Nanobody design against a Bacteroidota DUF4391 protein

The target is a DUF4391 domain-containing protein from Bacteroidota, or possibly one domain of it. Its site combines hydrophobic side chains from helices, strands and loops with an accessible strand backbone and a polar loop.

Target sequence: MTYFELPKSTIVNRFIPKNAFDDFTNSSQKKKFTDTIDKITWLNKLSKDTINLDGNDVKEIQIFEIKLKTKEKIQPLLNIIDKAIPYHIIFIVTFGEETYLSASKKHNHINNENTAVIDWNFISEWQHNTKKKISLNLKESIDFIFTDFCSQISGFQSKNIKEIIQKDSSKTKFKKQIEELEVKIKKEKQFNLKVEMNQKLKELKKEYKELK

Starting nanobody: QVQLVESGGGSVQAGGSLRLSCAASGNTSSIKIMGWFRQAPGKEREGVAALVIAFGFTYYADSVKGRFTVSLDNAKNTVYLQMNSLKPEDTALYYCAAKEKLSFFERGIFKNFDYWGQGTQVTVSA

Backbone model:
């Protein structure tokens, strides 16, 4: 049973060797691939030929399953794969009974004919497999499928992928600022400085909530 | 070193079919992409079809899409080019080629091949 219940016409189920991406890695990255990833499987292809929907900016979506040896988010490794392949990819990353989802909006590099440029990463939290909330809505267009998926990951409802990226980027910036300040407060020994930082933290958290 | 040997060329009337074969031998584990090229008299060599071995992704020149199919038999280290609905303009010397460096993009897929076969003639008469 796969994470997404997709039409039989989309099934690929092809094992991808980890060394298939060696040409896109340095020695450190190659070692990280080998040490961290257990198995890569190309599960599904969403294209005009498999689901009879057109794509304009997002012409095809490939579903890859990444089984991990250790539980961690592997975004630097996923970015290597994303830059190497022209099709948009939805990654299902698993460790034991837990899963997180990742996809990146990207475009082809103008000058380098063998790479893409990542515009934004959409990354879910780890979830137990019994709590999966995200589905692929196979309607309208392949662009719609991808944009709707990104909407579900980010929590921002829009049919405009650029608008979702803008809102998700802002949310991410505030979240990072909050986390950095929380670390500083925990390490600060002077009480009056802690009080000032906690006041700033409350203001940041209020702004973060208003972004929704 | 990798050696590539083509076979299956010949003469056929327009609308007919041919199947080309390319047997690879030697250090074939280093090969990531297999491809077919062709060169007609007085013209530059052009890419026809390519296959990324590990993924099974296939690529075709616009002039042959829907008519030609590239495939691989891993057990025999042999790549095939099935050519259907042949036209006189398909007449050319067809080469098998192999590449050690991956590319998944259409702009780069037919560039920088490392190993080449001797070629097999395909002639399509009106």

Numbering is sequential along each chain, not by an antibody scheme. All structures and outcomes here are computed, so experiments could tell a different story. Each mutant is made from and compared with the template, the best design so far.

The predicted interaction between the target and the Phe55Gln, Leu102Phe mutant suffers greatly. In the template, CDR2's Phe55 rests against target Ile16, Ala20 and Phe21, and CDR3's Leu102 against target Phe24. The mutant has no reliable modelled placement. Polar glutamine may suit this hydrophobic patch poorly, but either edit could be responsible.

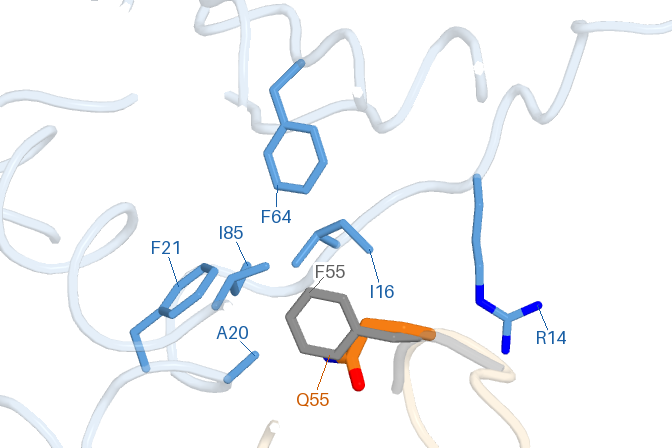
Phe55Gln laid onto the template's pose, with the old side chain gray, the new one orange and target residues, including Ile16, Ala20 and Phe21, blue. Only one of the repeated predictions is pictured each time, with dashes for its possible hydrogen bonds; the discussion ignores those that don't recur across predictions.

Predicted binding after Gly108Leu is better than the template's, and the edit is kept. Glycine only grazes target Glu113 and Asn114, whereas leucine lies against both. Covering this loop apparently outweighs the loss of hydrogen bonds from binder Arg107 to the backbone of target His109 and Ile110.

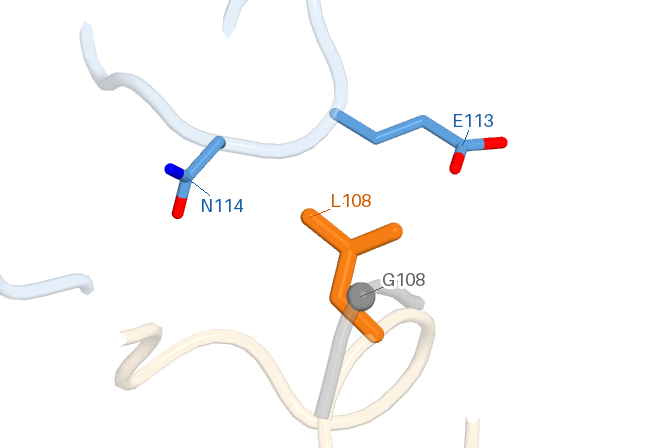
Gly108Leu beside target Glu113 and Asn114.

The Phe57Leu mutant's engagement with the target is expected to remain steady, and the template stands. Phenylalanine touches target Trp42, Ile85 and Tyr87, while leucine reaches only Trp42, suggesting that an aromatic ring is dispensable here.

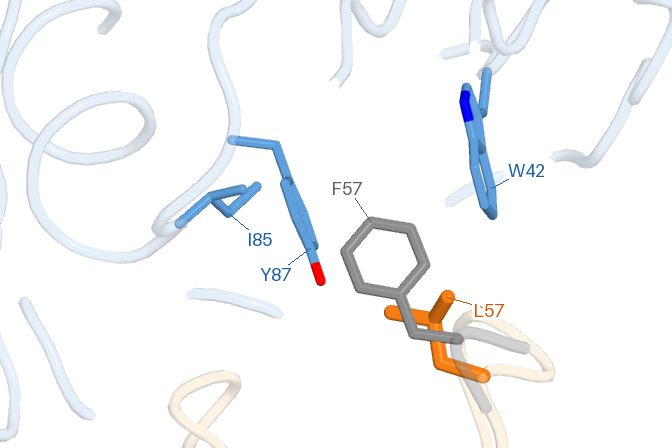
Phe57Leu with target Trp42, Ile85 and Tyr87.

With Phe105Tyr and Lys111Val, the binder is predicted to hold the target about as firmly, and neither edit is kept. Tyrosine retains much of phenylalanine's packing and adds hydrogen bonds to the backbone of target Lys83, Thr115 and Ala116. These may only repay the cost of taking a hydroxyl out of water. Valine gives up lysine's marginal contact with target Glu113.

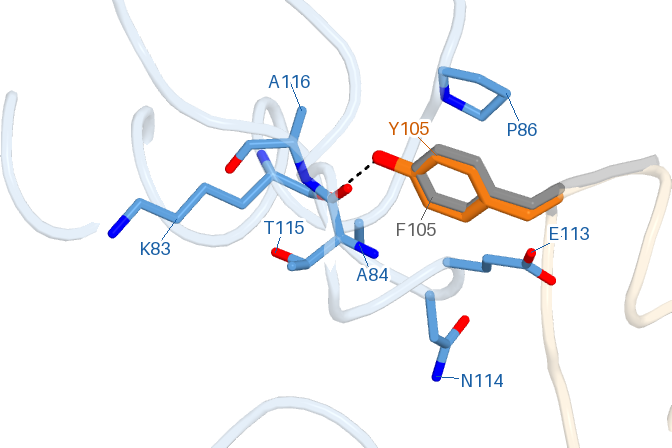
Phe105Tyr among target Lys83, Pro86, Thr115 and Ala116.

The computed affinity conferred by Leu102Pro and Arg107Leu trails the template's by far, and no dependable pose emerges. The backbone of binder Leu102 hydrogen-bonds to target Asp23, and binder Arg107 lies against target Glu113. Proline could distort CDR3, while leucine removes a positive charge beside an acidic residue, but the effects cannot be separated.

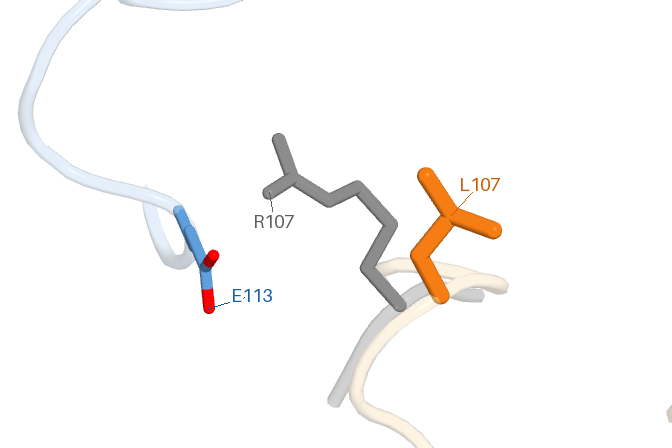
Arg107Leu laid onto the template's pose beside target Glu113.

The modelled interaction between the target and the Phe57Trp, Phe104Ile mutant benefits, and both edits carry forward. The larger tryptophan keeps target Trp42, Ile85 and Tyr87 and adds Gln62. Isoleucine keeps target Pro86 but releases Phe24, Ala84 and Ile85. Meanwhile, binder Phe55 gains target Phe64 and Ile85, and binder Lys32 loses its salt bridge to target Asp23. The pair may let the hydrophobic surfaces settle together better.

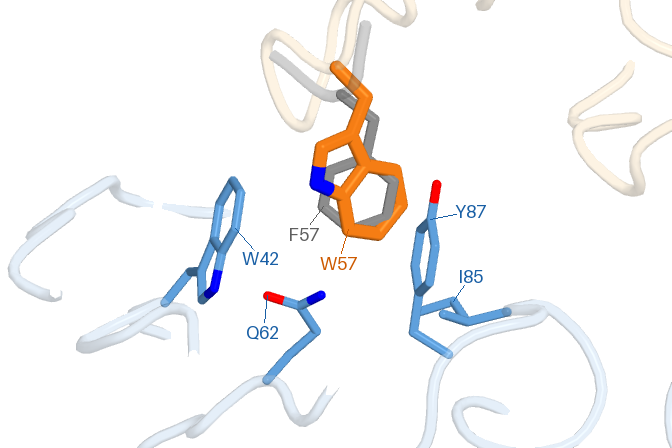
Phe57Trp with target Trp42, Gln62, Ile85 and Tyr87.

Predicted binding after Gly56Tyr and Phe105Ser is far worse than the template's, leaving the pose uncertain. Serine probably cannot fill the space that binder Phe105 occupies between target Pro86 and the loop around Asn114. Tyrosine may also crowd target Arg14, which glycine only brushes.

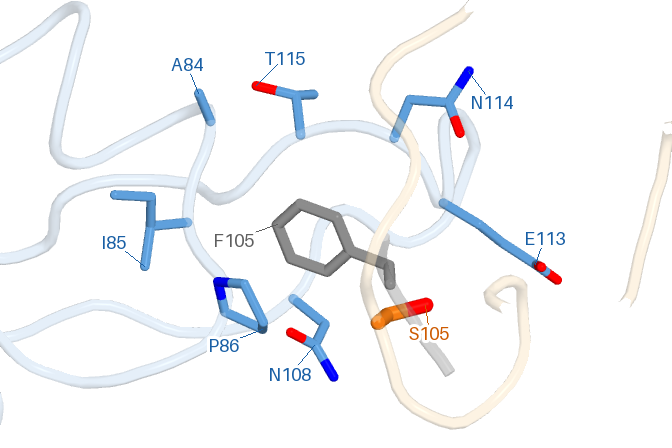
Phe105Ser among target Ala84, Ile85, Pro86 and Asn114.

The Trp57Phe, Leu108Gly mutant's engagement is expected to fade. Phenylalanine loses target Gln62 and Ile85, and glycine largely uncovers target Glu113 and Asn114. The salt bridge from binder Lys32 to target Asp23 returns, but apparently does not make up for the lost packing.

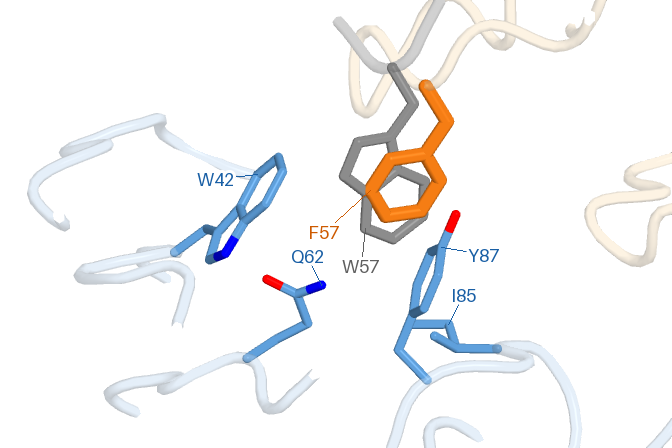
Trp57Phe with target Trp42, Gln62, Ile85 and Tyr87.

With Ile53Val and Phe55Leu, the binder is predicted to hold the target far less firmly and cannot be placed reliably. Binder Ile53 bonds to target Arg14 through its backbone, as valine could too. Suspicion therefore falls more on losing the Phe55 ring, which sits among target Ile16, Phe21, Trp42, Phe64 and Ile85.

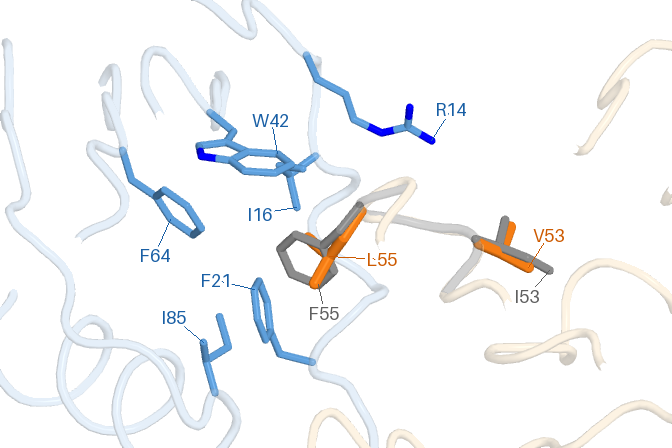
Ile53Val and Phe55Leu laid onto the template's pose near target Arg14, Ile16, Phe21 and Phe64.

The computed affinity conferred by Phe55Tyr and Ile104Val falls far below the template's, with no trustworthy pose. Tyrosine may push a hydroxyl into the hydrophobic pocket around binder Phe55, although the shorter valine could also loosen contact with target Pro86.

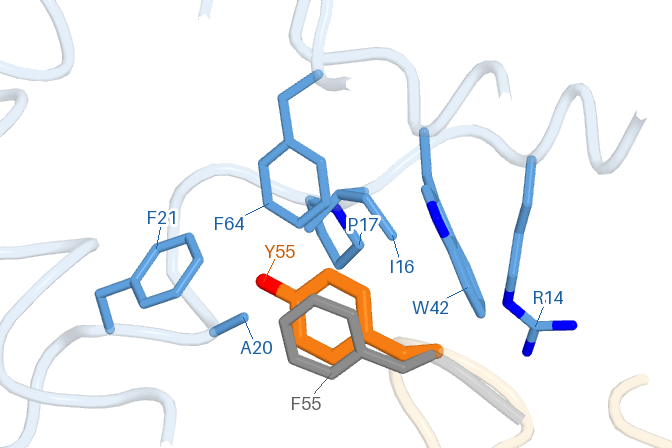
Phe55Tyr laid onto the template's pose among target Ile16, Phe21, Trp42 and Phe64.

The predicted interaction between the target and the Ile53Ser, Ala54Asn mutant suffers severely, and its geometry is unresolved. Both original residues hydrogen-bond through their backbones to target Arg14, and alanine also fits against target Pro17. Polar replacements may unsettle this close approach.

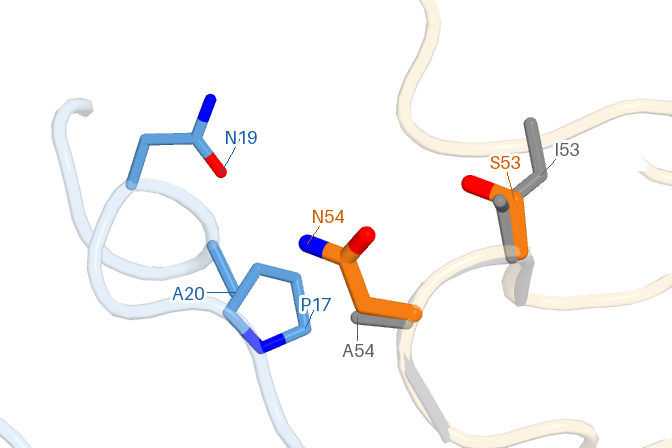
Ile53Ser and Ala54Asn laid onto the template's pose near target Pro17, Asn19 and Ala20.

Modelled binding after Phe105Tyr alone is on par with the template's, so phenylalanine stays. Tyrosine hydrogen-bonds to the backbone of target Lys83 and Ile85 but gives up packing against Ala84 and Ala116, seemingly another even trade.

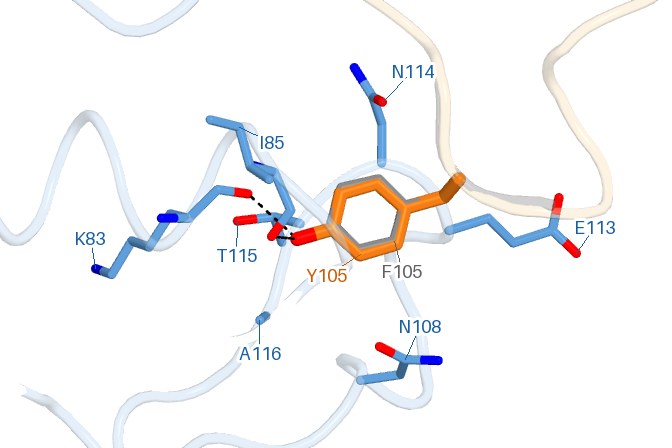
Phe105Tyr among target Lys83, Ile85, Asn114 and Thr115.

The Ser103Gln, Phe105Arg mutant's engagement is expected to intensify, and it becomes the template. Glutamine rests on target Asn114, which serine hardly reaches. Arginine keeps packing against target Pro86, Asn114 and Thr115 while hydrogen-bonding to the backbone of Lys83, Ala84 and Asn114. Its long stem and hydrogen-donating tip plausibly suit these carbonyls. However, tyrosine also bonds to backbone here without a gain, and glutamine may contribute.

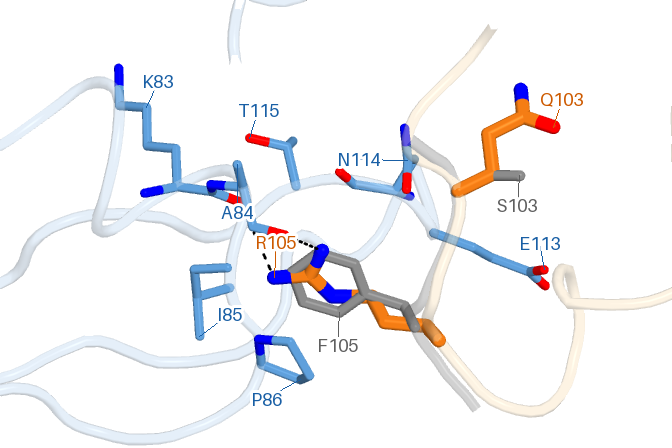
Ser103Gln and Phe105Arg with target Lys83, Ala84, Pro86 and Asn114.

With Leu102Asn and Leu108Gly, the binder's predicted hold is far weaker. Asparagine bonds to the backbone of target Ala20 but forfeits leucine's packing against Phe21 and Phe24, while glycine uncovers target Glu113 and Asn114. Binder Arg105 also rearranges its hydrogen bonds and comes near target Lys106, whose like charge may add to the cost.

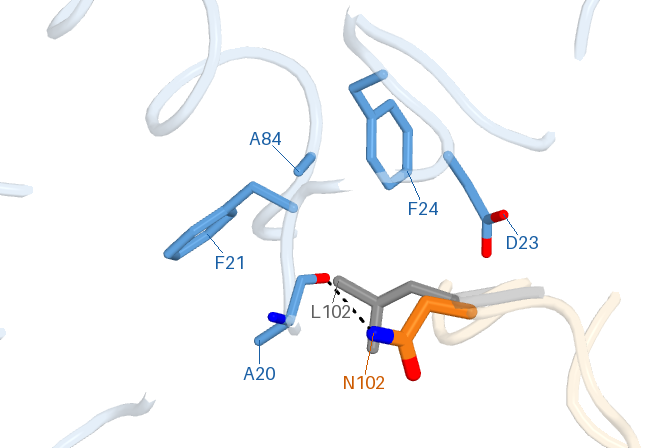
Leu102Asn with target Ala20, Phe21, Asp23 and Phe24.

The computed affinity conferred by Ile104Phe and Phe113Tyr trails the template's by a wide margin. Phenylalanine at binder position 104 regains target Phe24, Ala84 and Ile85, while binder position 113 makes no lasting contact in either form. However, binder Arg105 loses its bond to target Lys83, and binder Arg107 its salt bridge to target Glu113. The bulkier ring at 104 may displace its neighbours.

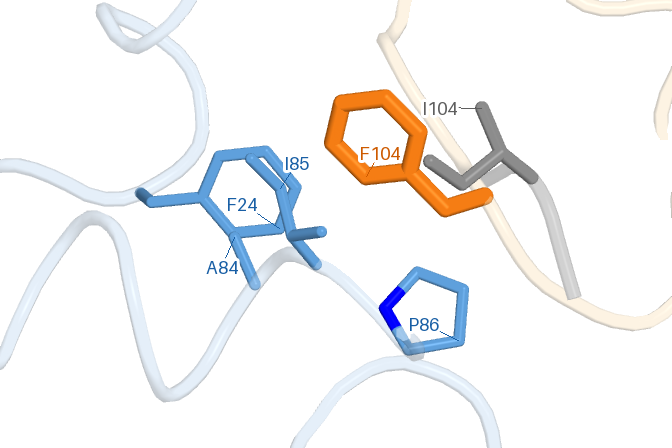
Ile104Phe with target Phe24, Ala84, Ile85 and Pro86.

The predicted interaction between the target and the Leu102Asn, Phe113Tyr mutant suffers. Asparagine again loses target Phe21 and Phe24, and tyrosine finds no stable partner on the target. The decline is smaller than when these edits accompany Leu108Gly and Ile104Phe, respectively, suggesting that those two carry costs of their own.

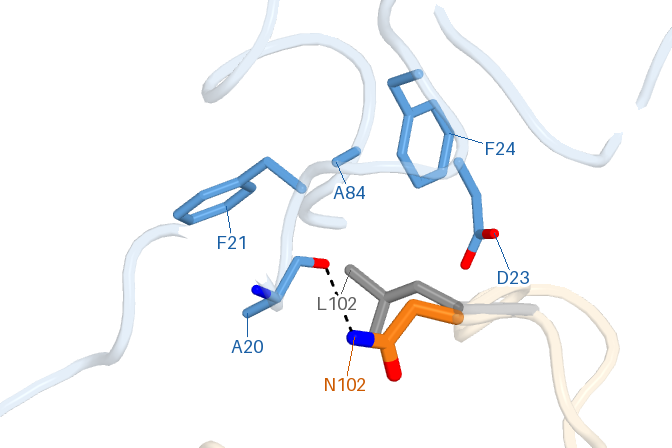
Leu102Asn beside target Ala20, Phe21, Asp23 and Phe24.

The best design overall carries Phe57Trp, Ser103Gln, Phe104Ile, Phe105Arg and Gly108Leu. It is predicted to bind far better than the starting nanobody, with a confidently modelled interface.

Final sequence: QVQLVESGGGSVQAGGSLRLSCAASGNTSSIKIMGWFRQAPGKEREGVAALVIAFGWTYYADSVKGRFTVSLDNAKNTVYLQMNSLKPEDTALYYCAAKEKLQIRERLIFKNFDYWGQGTQVTVSA

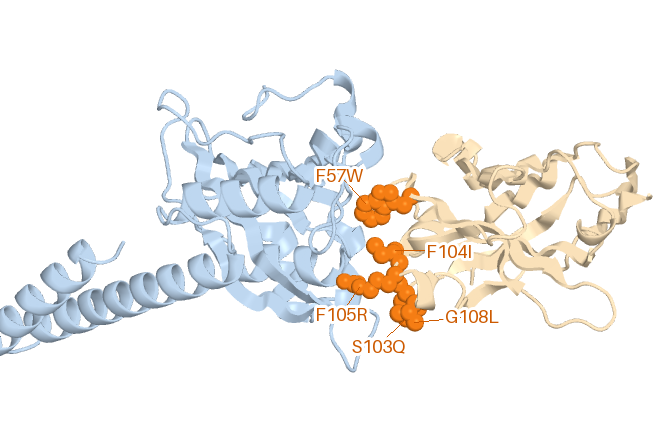
The final complex, with the target pale blue, the binder pale orange and side chains that differ from the start as orange spheres.

In CDR2, the predictions favor keeping Ile53 and Ala54, whose backbones bond to target Arg14, and Phe55 in the hydrophobic pocket. Binder position 57 tolerates different hydrophobic residues, with tryptophan favored in combination with Ile104. In CDR3, they favor Leu102 against target Phe21 and Phe24, Arg107 beside target Glu113, and Gln103 paired with Arg105, which reaches the target's backbone. Leucine at binder position 108, covering target Glu113 and Asn114, gives the only gain isolated by a single edit.

The predictions argue against replacing binder Phe55, even conservatively, making 53 and 54 polar, giving up either Leu102 or Leu108, restoring phenylalanine at 104, or combining bulk at 56 with a small residue at 105. These warnings all come from paired edits, so the blame at any one position remains an inference.